# Nanobody substitutions against a putative PIN family toxin

The target was the putative toxin-antitoxin system toxin component, PIN family, from Candidatus Daviesbacteria.

Target sequence: MTKICLDSNIIISALLFDGKPEEILFMASGGDIETIISPSIIEEIKRNLINKFHRSDYETKKLISSVASISKIVIPKTKVKRVRYLPDNKILEAALEGKVDYIITGDKKHLLPVKEFRGIPIVTASQFIVILRSSDFSAKMPS

Starting nanobody, numbered sequentially along the chain: QVQLQESGGGLVQAGGSLRLSCAASGNFSSRRIRGWYRQAPGKEREFVAAINGDGDTIYADSVKGRFTISRDNAKNTVYLQMNSLKPEDTAVYYCASFFGEYWGQGTQVTVSS

Predicted structure:
């Protein structure tokens, strides 16, 4: 089972819009992927849903419950020390604690240029879906 | 605003069939993932089926092989074809966006022995 950590904006996109992020969480709910989140990621989602997307406290709690119900919540014990100055070290801390296979982000400025953190690839939602399709295609291809 | 409206519920004999519809109106993308949920008296609401924008589906184990979810993007409508109905399928059936942002009012399905 593939383990992933998603940044807050990817999760918000999945909750509110159609697209690749929604597809990834759809696959997670089907049991093929395990999603890792942390209290810090939850708090950032909450702030954005309320302040940027103008959702009520009640609506926000319901949306958060939905993503939490298909996710494993981790509480990072160690601060990340070896990562360059990244705007979202909390994503890296959650990914490390969860021992994830991939970090999924749209952050072109800070996270994506790192490419890999402690052996964990950092990819876009689109790249992750290509990776999954390539694995399924290779596994099912007759010689 | 966004509204999800179910229809097609009713009373049916065990072994019979029903087709539920969920029409979306307002600003709701026809490609958003929609799901069917159900709630029997005295029980918690449970997942039944969902369909994504590309037509991929997931089903609860209790309905696999008997229920089929499908969609018509032109009508912004999702369907649940329910075959081989059993009394345990008796519930109020709700249409919802997959992560529960929007919910319909529900439609009653009653399966008699």

All structures and effects on binding described here were computed, not measured.

## T57P/I58V/G100N

T57P/I58V/G100N gave a large predicted loss against the starting design. In CDR2, V58 still packed against target F26, as I58 had, and also reached target P142. P57 traded a faint contact with F26 for one with P142, while N100 in CDR3 only grazed target K62 and S66. These contacts did not explain the loss, and the starting design remained the incumbent.

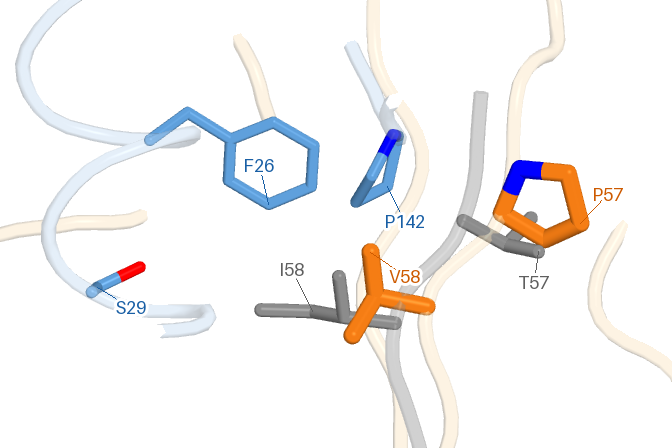
Binder I58V and T57P near target F26, S29 and P142, with old side chains gray, new ones orange and target residues blue. These views use one predicted model apiece and draw its polar contacts as dashes; the text follows the consensus of the predictions, so the two can differ.

## Y102S

Predicted binding was stronger with Y102S, which became the incumbent. Neither residue at this CDR3 position made steady contact with the target, and binder R32 even lost its hydrogen bond to the target L15 backbone. The benefit may have been indirect.

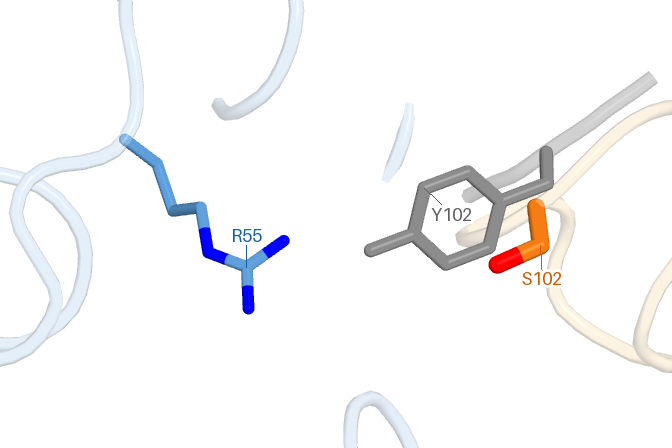
Binder Y102S with target R55.

## D54K/F99L/E101R

D54K/F99L/E101R produced a large predicted loss, with no reliable binding pose, and was dropped. In the incumbent, binder D54 only brushed target R133, F99 packed against target L15, L25, S66 and I70, and E101 formed a salt bridge with target R55. Both charge reversals put positive side chains near target arginines, a plausible source of repulsion, though no substitution was tested alone.

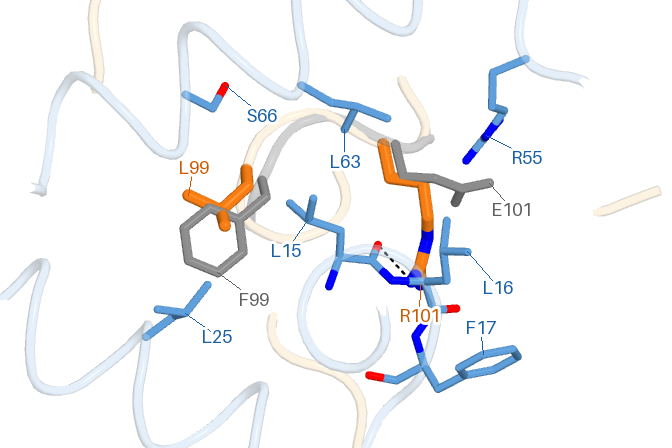
Binder F99L and E101R with target L15, L25, R55 and S66.

## I51K/F98I/F99N

Predicted binding was much weaker for I51K/F98I/F99N, so the incumbent stayed. In CDR3, I98 packed against target L25 in place of F98's partners, target F26 and S29. N99 only grazed target L15 and S66, and K51 lost a faint contact with F26. The pose shifted, and binder S29 lost its hydrogen bond to target D18. A small polar asparagine probably suited the hydrophobic patch around position 99 poorly.

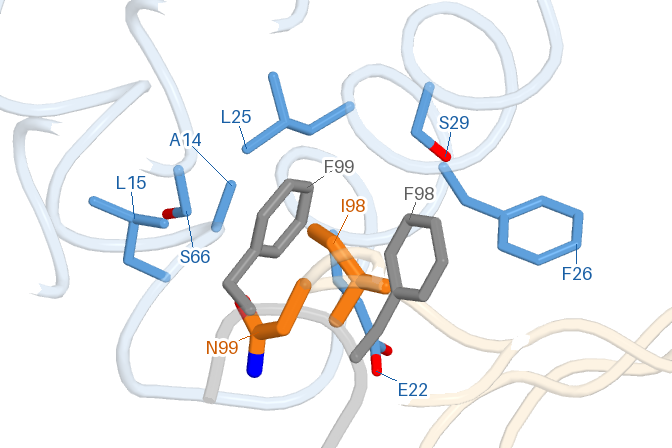
Binder F99N and F98I with target L15, L25, F26 and S66.

## I58P

I58P alone caused a large predicted loss and was discarded. Binder I58 had lain against target F26, S29 and G30, whereas the mutant could not be placed with confidence. Proline may have both reduced that packing and distorted the strand at the end of CDR2.

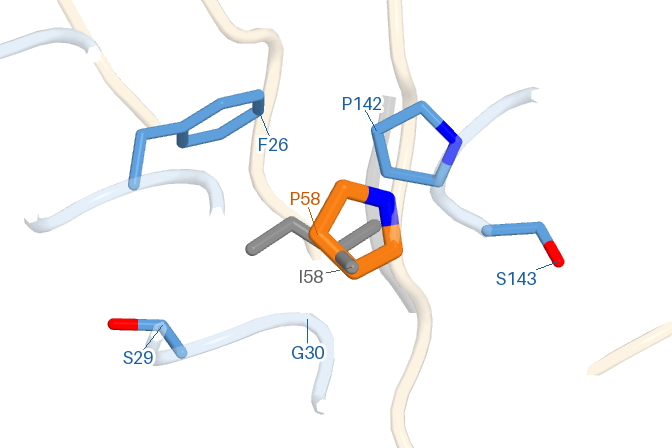
Binder I58P, laid onto the incumbent's pose, with target F26, S29 and G30.

## T57A/F99Y

With T57A/F99Y, predicted binding was far weaker and the incumbent stood. A57 grazed target F26 just as T57 had. Y99 kept contact with target L15 and L25 and the backbone hydrogen bond to target S66. It lost packing against target S66 and I70, but added target A14 and a hydrogen bond to the F26 backbone. Burying a hydroxyl may have cost more than that bond returned, although T57A could also have contributed.

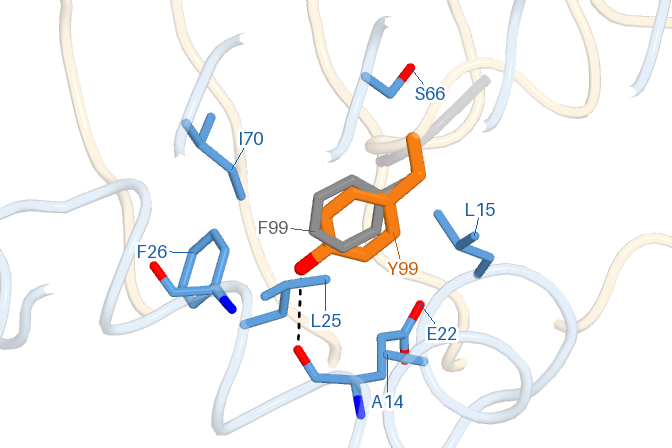
Binder F99Y with target A14, L15, L25, F26, S66 and I70.

## R32V/I51L

R32V/I51L brought a large predicted loss, lacked a dependable pose and was set aside. R32 in CDR1 had packed against target D18, while I51 had only brushed target F26. Valine removed a long, positive side chain beside the acidic target D18 and E22, a likely cost that could not be separated from I51L.

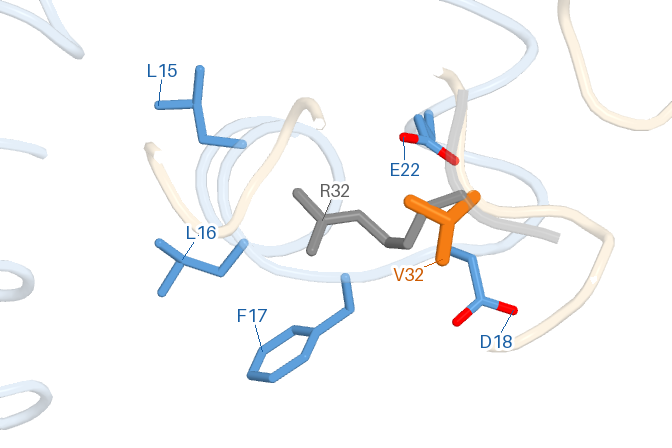
Binder R32V, laid onto the incumbent's pose, with target L15, L16, D18 and E22.

## I33P

Predicted binding was weaker with I33P, which was not kept. P33 still packed against target E22 and F26, but I33's backbone hydrogen bond to E22 disappeared, consistent with proline having no amide hydrogen to donate. Binder S29 and R31 also lost their contacts with target D18, and binder F99 its hydrogen bond to target S66. New contacts, including a salt bridge from binder D54 to target R133, apparently did not compensate.

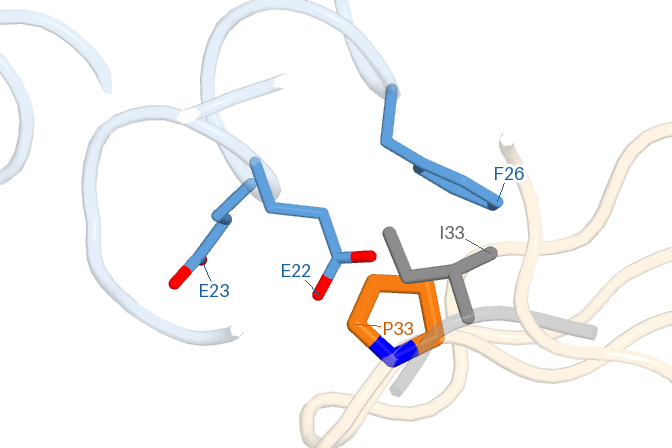
Binder I33P with target E22, E23 and F26.

## S29E/I33N/E101W

A large predicted loss followed S29E/I33N/E101W, leaving the incumbent unchanged. Binder S29 had hydrogen-bonded to target D18, I33 had engaged target E22 and F26, and E101 had paired with target R55. No credible pose emerged. An acid beside D18, a polar group against F26 and removal of the salt bridge were all possible causes.

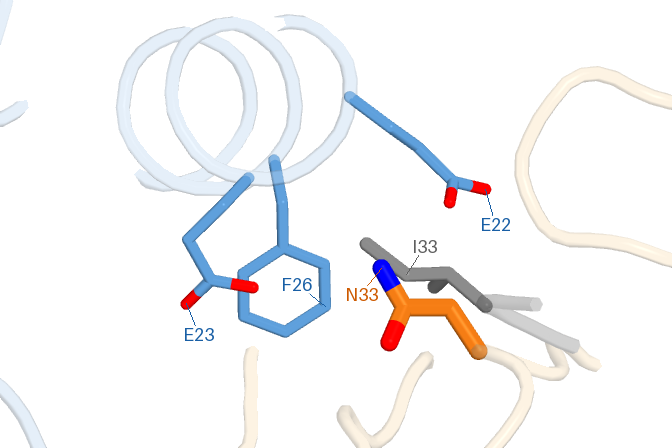
Binder I33N with target E22, E23 and F26.

## G53Y/D56W

G53Y/D56W left predicted binding about the same and was not adopted. Y53 made no steady contact where G53 had grazed target E23. W56 packed against target F26, M27, M141 and P142, whereas D56 had only skimmed F26. The extra packing at this edge of CDR2 brought no net benefit in this pairing.

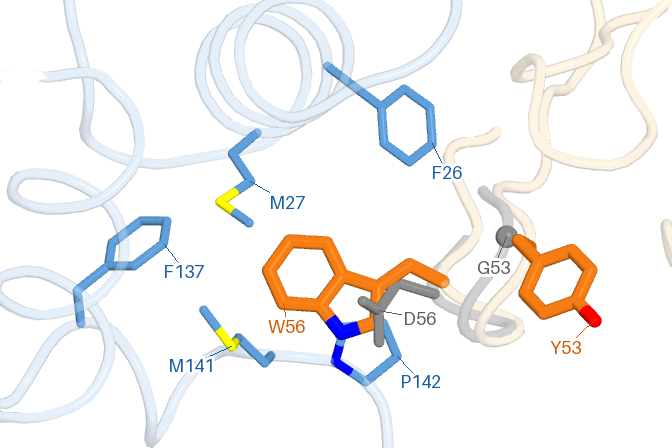
Binder D56W and G53Y with target F26, M27, M141 and P142.

## I51V/F99L

I51V/F99L gave a predicted gain and became the incumbent. V51 grazed target F26 as I51 had. L99 kept the packing against target L15 and L25 and the backbone hydrogen bond to target S66, while exchanging S66 and I70 packing for target A14. Binder F98 now reached L25, and binder R32 regained its hydrogen bond to the L15 backbone. Leucine may have let the loops settle closer, though I51V could share the credit. F99L's presence here suggested that the earlier loss with D54K/F99L/E101R came from the charge reversals.

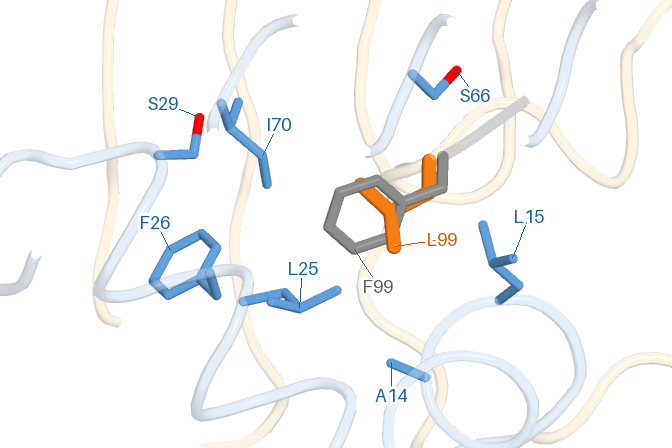
Binder F99L with target A14, L15, L25, S66 and I70.

## R31W/N52H/G53Y

Predicted binding was much weaker for R31W/N52H/G53Y, which had no trustworthy pose and was rejected. Binder R31 had formed a salt bridge with target D18, and N52 had hydrogen-bonded to target E23 while packing against target F26. G53 had no steady contact. Since G53Y had been tolerated alongside D56W, disruption of those polar pairings was the likelier cause.

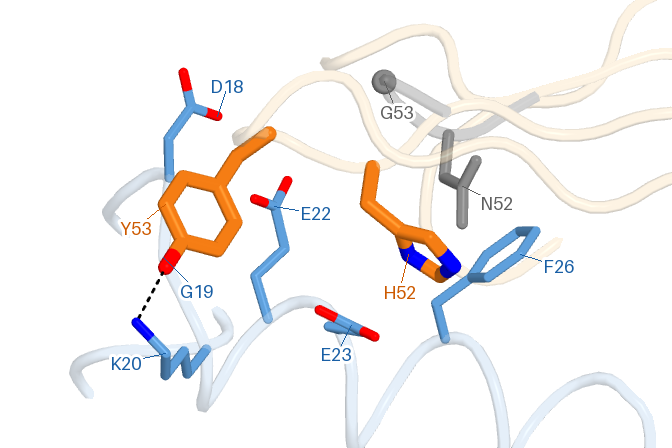
Binder N52H and G53Y with target D18, E22, E23 and F26.

## D56R/I58L/S102F

D56R/I58L/S102F yielded a predicted gain and took over as the incumbent. L58 stayed against target F26 and G30 but no longer packed against target S29. R56 traded a faint F26 contact for a position near the like-charged target R133, and F102, like S102, had no steady contact. Binder R32 gained packing against target L16. Binder R31 lost its salt bridge to target D18, while a like-charge approach between binder R45 and target K62 disappeared. These mixed changes offered no clear explanation for the gain.

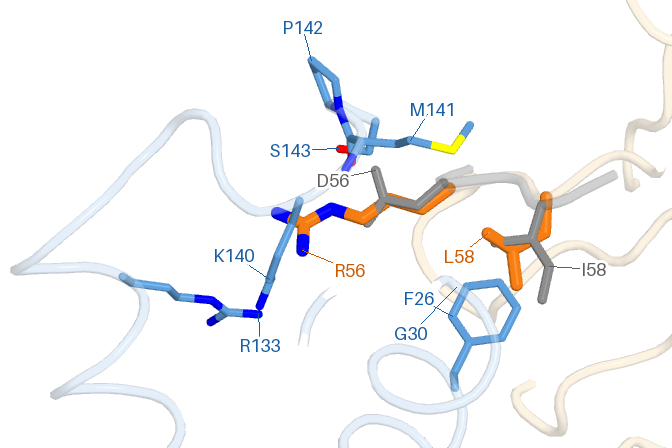
Binder I58L and D56R with target F26, G30 and R133.

## I33F/N52H

I33F/N52H led to a large predicted loss, without a well-defined pose, and the incumbent held. Binder I33 and N52 had both packed against target F26 while hydrogen-bonding to target E22 and E23, respectively. Two bulkier rings may have crowded this shared site.

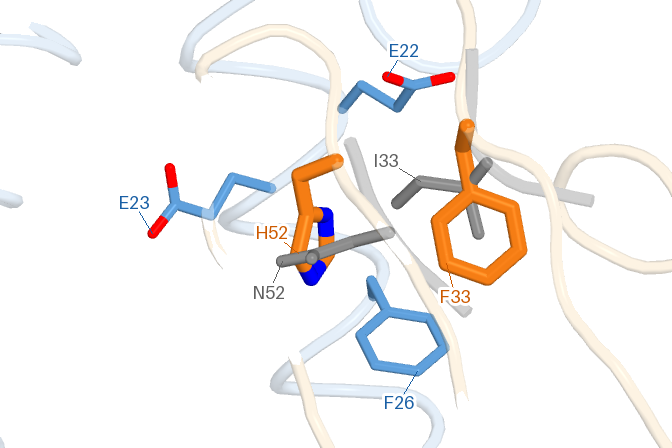
Binder I33F and N52H with target E22, E23 and F26.

## G100E

Predicted binding was weaker with G100E, and it was not carried forward. Binder G100 had only brushed target L63. E100 made a hydrogen bond to target S66, but binder R32 lost its packing against target L16 and its salt bridge with target E22. A larger residue may have altered how the loops sat on the target.

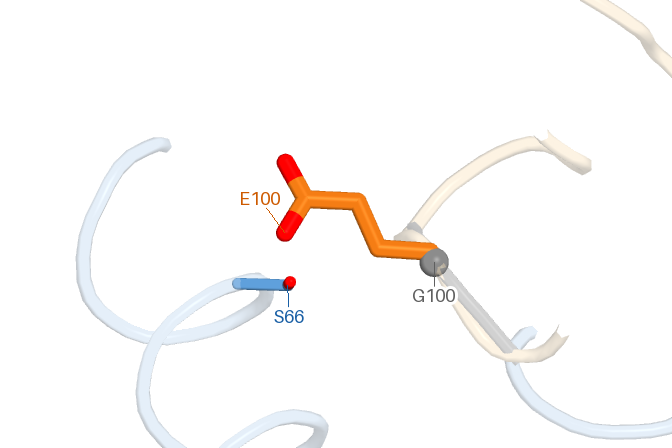
Binder G100E with target S66.

## What the predictions favored

The best design was the D56R/I58L/S102F mutant, which differed from the start by I51V/D56R/I58L/F99L/Y102F. Its predicted binding was much stronger than the starting design's, and its interface was modelled with confidence.

Final sequence: QVQLQESGGGLVQAGGSLRLSCAASGNFSSRRIRGWYRQAPGKEREFVAAVNGDGRTLYADSVKGRFTISRDNAKNTVYLQMNSLKPEDTAVYYCASFLGEFWGQGTQVTVSS

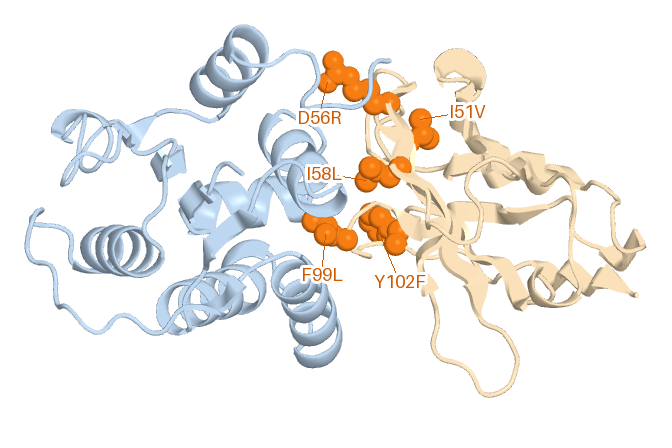
The whole final complex, with the target pale blue, the binder pale orange and side chains that differ from the start as orange spheres.

The predictions favored a hydrophobic center. Binder I33, L58 and F98 surrounded target F26, while binder L99 packed against target L15 and L25 and made a backbone hydrogen bond to target S66. Leucine or isoleucine suited position 58, and leucine or phenylalanine suited position 99, where mutants carrying asparagine or tyrosine fared poorly.

Around that center, the favored side chains complemented the target's charges. Binder S29, R31 and R32 met target D18, and R32 also paired with target E22 and hydrogen-bonded to the target L15 and L16 backbone. Binder N52 bonded to target E23, and binder E101 paired with target R55. Evidence for these roles came mostly from combined substitutions.

Binder positions 56 and 102 accepted varied side chains. The predictions argued against proline at binder positions 33 and 58, glutamate at 100 and, less directly, histidine at 52 or removing the charges of R32 and E101.